The target is a phage protein from Eubacterium, possibly a single domain of it: MAEQKIHDINKVKVDGVEVSISKARLEDIETIEAMSDMQAGDALAIIPLFRKLFGDDYTRIKTELKGDNETLSIEKMSEWFGAVLEELGAKN

The starting nanobody, numbered sequentially like the target: QVQLQESGGGLVQAGGSLRLSCAGSGRTSSIFIMAWFRQAPGKEREFVSSILWLGGHTVYRDSVKGRFTIARDNAANAVYLQMNSLKPEDTAVYYCAAFILRGFRYYWGQGTQVTVSS

This is the structural model for those sequences.
Amino acid sequence: MAEQKIHDINKVKVDGVEVSISKARLEDIETIEAMSDMQAGDALAIIPLFRKLFGDDYTRIKTELKGDNETLSIEKMSEWFGAVLEELGAKN
Amino acid sequence: QVQLQESGGGLVQAGGSLRLSCAGSGRTSSIFIMAWFRQAPGKEREFVSSILWLGGHTVYRDSVKGRFTIARDNAANAVYLQMNSLKPEDTAVYYCAAFILRGFRYYWGQGTQVTVSS
């Protein structure tokens, strides 16, 4: 019961990795700036986007996506993120 | 995976308007960003405008702000660029692009020519 923003929080689980994304994080200026940099052609701005959007969950998400593998590629993480966005879109 | 086809280009006098369309086919649920880029002869390709596929947040190159409007139609798998108050400097081939998170790359259309005469 530490979470008081239930109507503003979207929880999804993709490939066994759970994430919560709040409306406040989506609307944060630094999140928008990272999205804007990606939209302007800087694909690597997805990294600061992940950090800002996932906040304290970022390290856990990377660890869980990596699993037993030696590395976690940006392609795998981006594919997972795409599926998260599809799940979030379906809930709307 | 995603196929993009632009239309709506042509010749127009300065001060005029054109509306570009880009139709996407294939896996549109994997699109993260839809964008317009342009390239004039002898110049580098440059960003014009983009829209996030979910949520609809838009970004514009400074030189087109207030003159160009990007819009999406998710049901039609389409993105549009309304170009008003056109200037000769806007003359270029305009490319539709989609950034796909699966594969982490842009996919490009073939381009449509826009020519603005003075």
């Amino acid at each position: 019961m530490a979470e008081q923003k239930i109507h503003d929080i979207n929880k999804v689980k993709v490939d066994g990795v759970e994430v919560s994304i709040s409306k406040a994080r989506l609307e944060d200026i630094e999140t928008i700036e990272a999205m804007s940099d990606m939209q302007a052609g800087d694909a690597l701005a997805i990294i600061p986007l992940f950090r800002k959007l996932f906040g304290d969950d970022y390290t856990r998400i990377k660890t869980e996506l990596k699993g037993d593998n030696e590395t976690l590629s940006i392609e795998k993480m981006s594919e997972w993120f795409g599926a998260v966005l599809e799940e979030l879109g379906a809930k709307n | 995976q995603v196929q993009l086809q632009e239309s709506g280009g042509g010749l127009v006098q300065a001060g005029g308007s054109l509306r570009l369309s880009c139709a996407g086919s294939g896996r549109t649920s994997s699109i993260f960003i839809m964008a317009w880029f342009r390239q004039a002869p002898g110049k580098e390709r440059e960003f014009v405008s983009s829209i996030l596929w979910l949520g609809g947040h838009t970004v514009y190159r400074d030189s087109v702000k207030g003159r160009f409007t990007i819009a999406r139609d998710n049901a039609a798998n389409a993105v549009y660029l309304q170009m008003n108050s056109l200037k000769p400097e806007d003359t270029a081939v305009y490319y539709c692009a989609a950034f796909i998170l699966r594969g982490f790359r842009y996919y490009w259309g073939q381009g449509t020519q826009v020519t603005v005469s003075s």

All structures here are computed rather than measured, as is every judgment that a substitution improves, impairs or maintains binding.

## Mutant 1

The binder receives I33F in CDR1, H57K in CDR2 and G103D in CDR3. The baseline, initially the starting design, cannot be placed reliably on the target, so its residues have no assignable contacts. The combination is predicted to be tolerated, without gain, and is not kept. F33 lies against target M38 and Q39, while K57 touches target I32 and forms a backbone hydrogen bond to Q39. D103 finds no lasting partner.

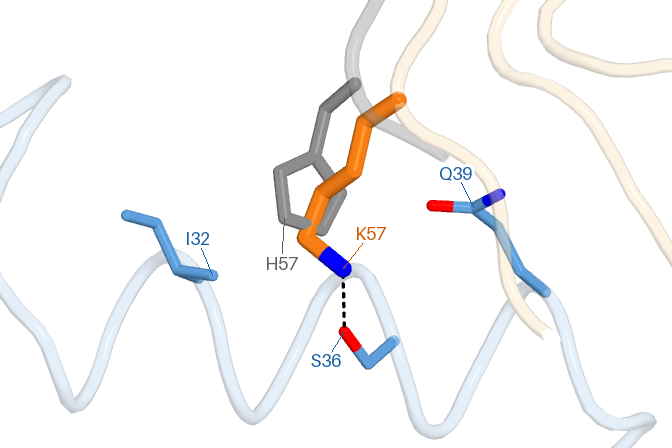
Binder H57K, with the old side chain gray, the new one orange, and target I32, S36 and Q39 blue. Throughout, dashed lines are the polar contacts of just the one model drawn; some don't hold up in repeat predictions, and the text doesn't count them.

## Mutant 2

I33S shortens a CDR1 side chain, while L101Y and G103Y put tyrosines into CDR3. Together they are predicted to weaken binding. The pose stays uncertain, so contacts offer no explanation.

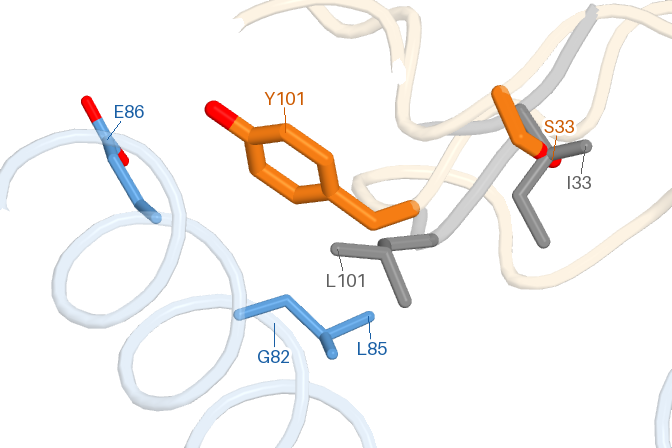
Binder L101Y and I33S near target G82, L85 and E86, with the old binder superposed on the new pose.

## Mutant 3

S29K adds a charge to CDR1, and F99M and L101N replace two hydrophobic CDR3 residues. The set is computed to be unfavorable. No dependable binding mode emerges, and the three effects cannot be separated.

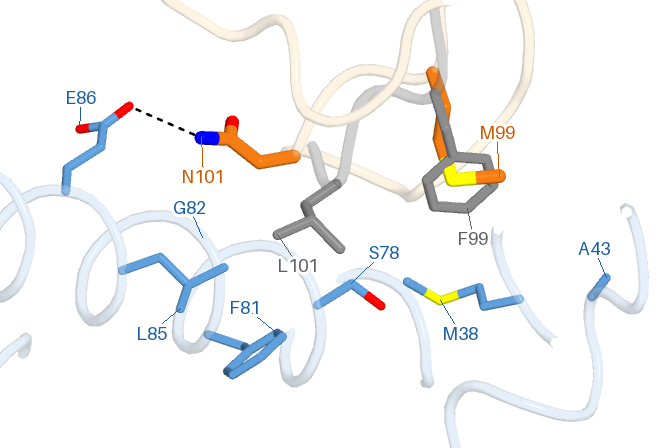
Binder L101N and F99M with target M38, A43, S78, F81 and L85.

## Mutant 4

V59N places an amide in CDR2, and G103H replaces a flexible CDR3 glycine. This pair is predicted to be harmful, for reasons the unresolved interface does not reveal.

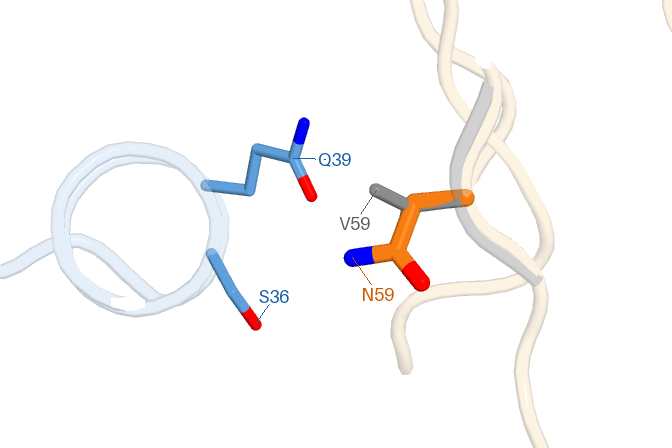
Binder V59N near target S36 and Q39, with the old binder overlaid on the new pose.

## Mutant 5

S30N in CDR1 accompanies I51S in CDR2. The substitutions are predicted to be harmless, but the binder's placement remains doubtful and neither is adopted.

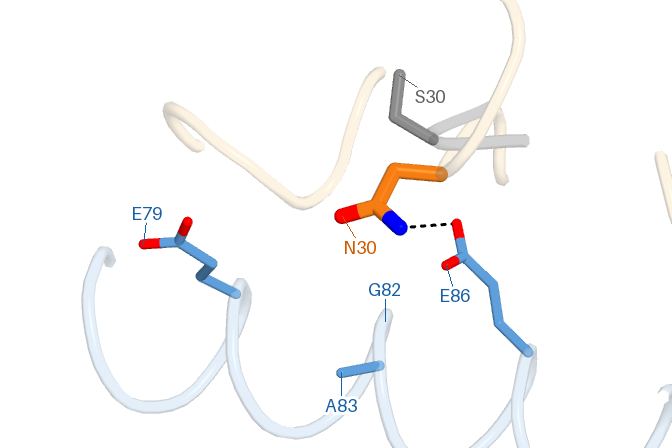
Binder S30N beside target E79, G82, A83 and E86.

## Mutant 6

I33T, S50T and F104N alter one residue in each CDR. The prediction is that they are damaging. Losing hydrophobic surface at binder positions 33 and 104 may contribute, though no trustworthy pose supports this.

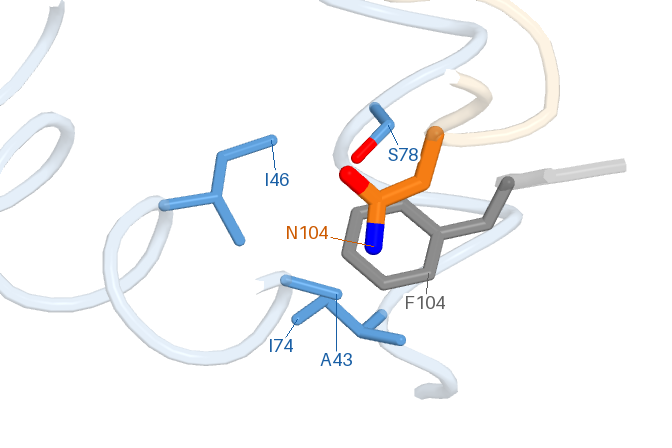
Binder F104N among target A43, I46, I74 and S78.

## Mutant 7

L52H brings a polar ring into CDR2, and R102N removes a positive charge from CDR3. Binding is predicted to weaken, with the geometry too uncertain to suggest why.

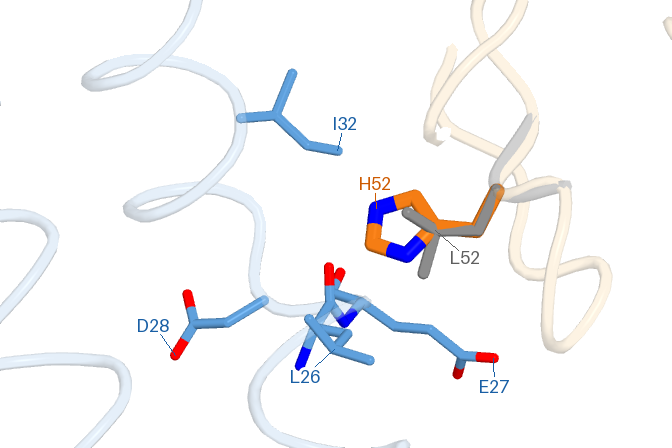
Binder L52H near target L26, E27, D28 and I32, with the old binder superposed on the new pose.

## Mutant 8

S30N now appears alone, exchanging a CDR1 hydroxyl for an amide. It is computed to be neutral, and the baseline stands. N30 hydrogen-bonds to target E86, a contact that may do little more than replace bonds to water.

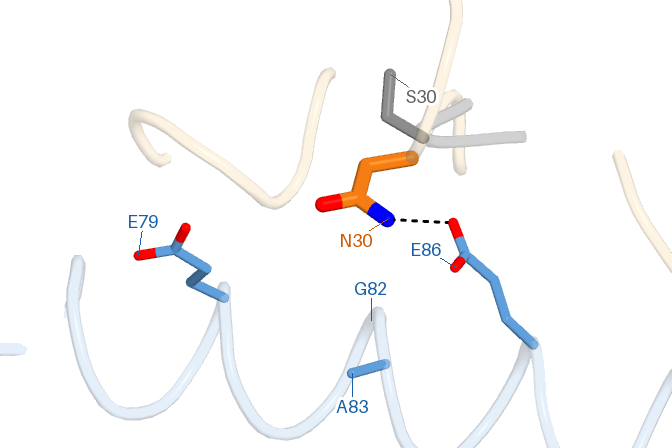
Binder S30N with target E79, G82, A83 and E86.

## Mutant 9

S50Y adds an aromatic ring to CDR2, while F104V takes one from CDR3. The exchange is computed to be unfavorable and yields no reliable contacts to interpret.

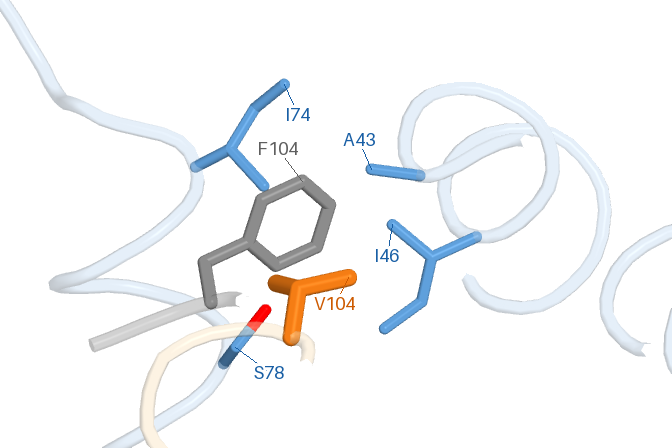
Binder F104V near target A43, I46, I74 and S78.

## Mutant 10

H57I replaces a CDR2 histidine, whose partners are undefined, with a branched hydrocarbon. It is predicted to strengthen binding greatly and becomes the baseline. The binder now has a defined pose, with I57 nestled against target L26, I32 and M35. This nonpolar helical surface probably suits isoleucine better than histidine or the lysine of mutant 1, whose polar groups are costly to bury.

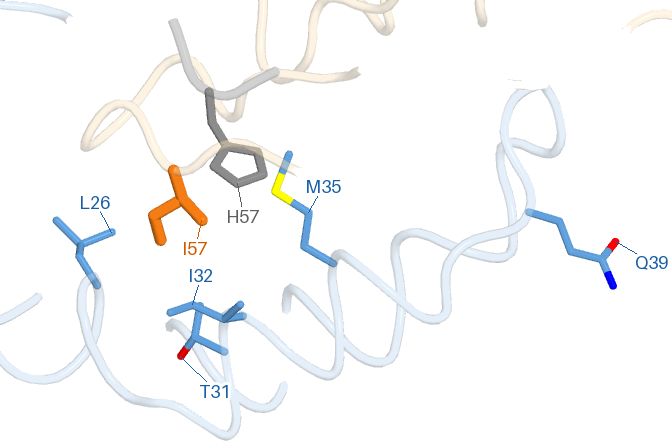
Binder H57I with target L26, T31, I32, M35 and Q39.

## Mutant 11

S30R, L101Q and Y106A are made together. Binder S30 touches target G82, and Y106 rests on target G41 and D42. L101 contacts target F50, S78, F81, G82 and L85, with a backbone hydrogen bond to S78. The mutant is predicted to be severely damaging, and the defined pose disappears. Putting glutamine into leucine's largely hydrophobic surroundings is a plausible cause, but either companion could share the blame.

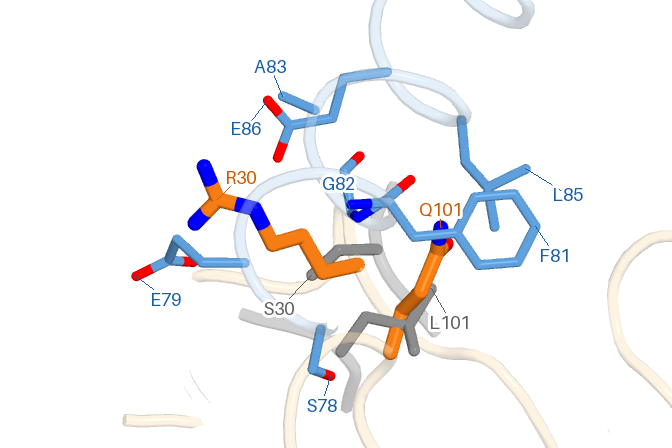
Binder L101Q and S30R near target S78, F81, G82 and L85, with the mutant overlaid on the earlier pose.

## Mutant 12

I33F, L52A and G55L redistribute bulk across CDR1 and CDR2. In the baseline, I33 meets target M38, L52 meets target M35, and G55 only grazes target I6. The trio is predicted to be advantageous and is carried forward.

F33 now spans target M38 and Q39, A52 touches Q39, and L55 reaches target L26. The binder also shifts: its framework F47 meets target A40, and its S50 hydrogen-bonds to the Q39 backbone. Binder F32 leaves target I46, F50 and L53 for M38. The benefit may come from this overall reseating and cannot be assigned to one substitution.

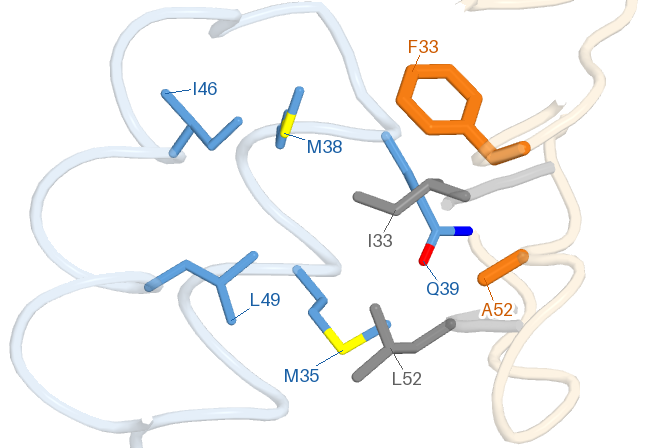
Binder I33F and L52A with target M35, M38, Q39, I46 and L49.

## Mutant 13

A52H enlarges the small CDR2 side chain that sits against target Q39. It is computed to be highly unfavorable, and the binder can no longer be positioned with confidence. Since leucine was accommodated before the shift, size may be only part of the problem. A rigid, polar ring probably fits poorly here.

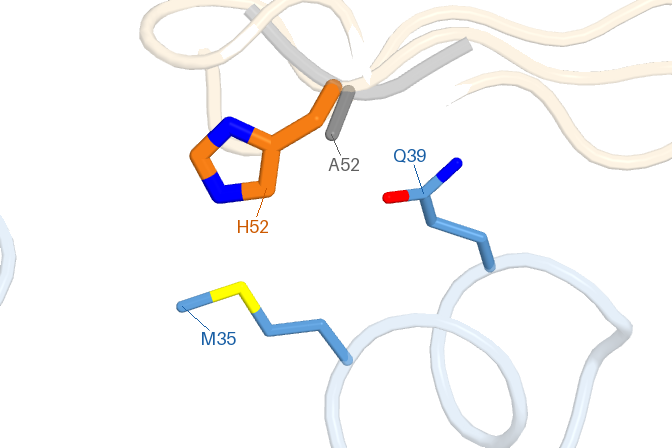
Binder A52H beside target M35 and Q39.

## Mutant 14

I57S changes the binder residue that contacts target I32, M35 and Q39 and forms a backbone hydrogen bond with Q39. Predicted binding weakens sharply. Serine keeps that bond and adds another to Q39, but the packing vanishes, and binder F104 loses target E75. The extra hydrogen bond apparently cannot repay the loss of buried nonpolar surface.

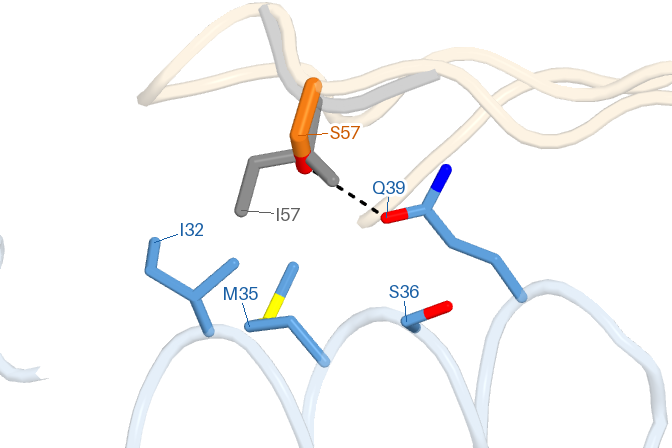
Binder I57S with target I32, M35, S36 and Q39.

## Mutant 15

F33H swaps one ring for another where CDR1 covers target M38 and Q39. The substitution is predicted to be harmful. H33 retains only Q39, and neighboring binder F32 loses target F81. The smaller, more polar ring seems a poorer partner for M38, which both isoleucine and phenylalanine reach.

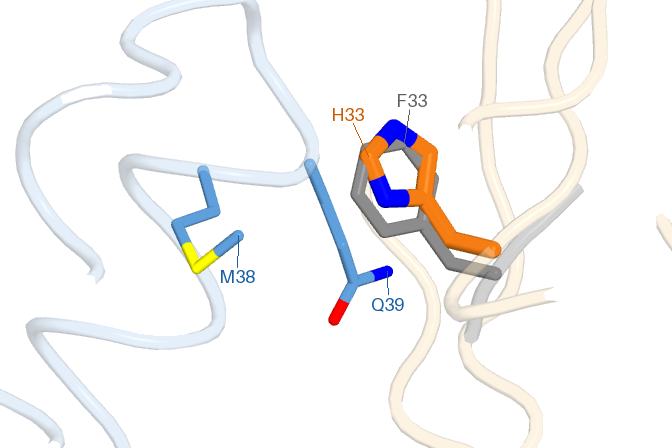
Binder F33H next to target M38 and Q39.

## Mutant 16

I51W and L54F make two CDR2 residues aromatic. Beforehand, I51 just brushes target Q39, and L54 has only marginal contact with target L26, M35 and L85. The pair is predicted to be helpful and is retained.

F54 settles among target L26, M35, L49, L53, F81 and L85, whereas W51 still scarcely reaches Q39. Binder L101 gives up target G82. Fuller occupation of a hydrophobic pocket by F54 is the likeliest explanation, although an indirect contribution from W51 remains possible.

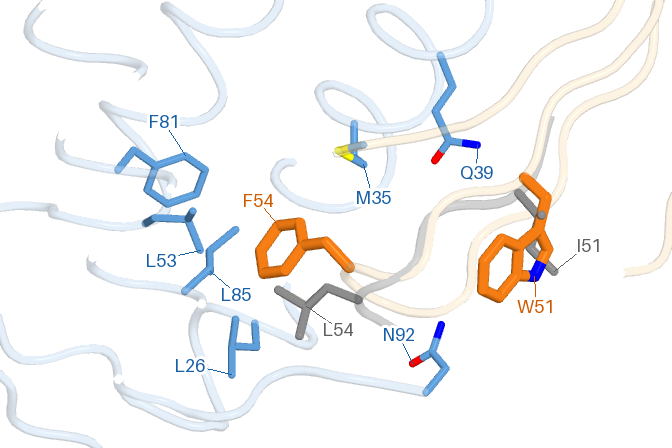
Binder L54F and I51W with target L26, M35, Q39, L53, F81 and L85.

## The resulting interface

Mutant 16 is the best design overall, with a confidently modelled interface and far stronger predicted binding than the start. It carries I33F, I51W, L52A, L54F, G55L and H57I.

Its sequence: QVQLQESGGGLVQAGGSLRLSCAGSGRTSSIFFMAWFRQAPGKEREFVSSWAWFLGITVYRDSVKGRFTIARDNAANAVYLQMNSLKPEDTAVYYCAAFILRGFRYYWGQGTQVTVSS

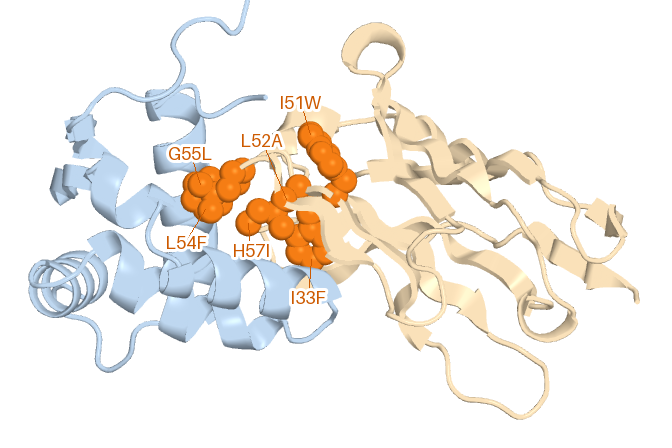
The whole final complex, with the target pale blue, the binder pale orange and the substituted side chains as orange spheres.

The predictions favor a binder that covers this target's helices with hydrophobic side chains. The clearest preferences are isoleucine at binder position 57, against target I32 and M35, and phenylalanine at 33, over target M38 and Q39. Phenylalanine at 54, leucine at 55 and alanine at 52 are supported only in combinations. Binder F32 extends the nonpolar cover across target M35, M38, F81 and L85.

In CDR3, the modelled interface uses F99 against target M38 and A43, L101 against target S78 and F81, and F104 against target A43, I46, I74 and E75, though none was varied alone. Polar contacts complement this packing: binder S50 and the I57 backbone hydrogen-bond to target Q39, and binder R102 forms a salt bridge with target E79.

The predictions argue against histidine at binder positions 33 and 52 and, less directly, against polar replacements for L101 or smaller ones for F104. At position 57, they strongly disfavor trading hydrophobic packing for an extra hydrogen bond.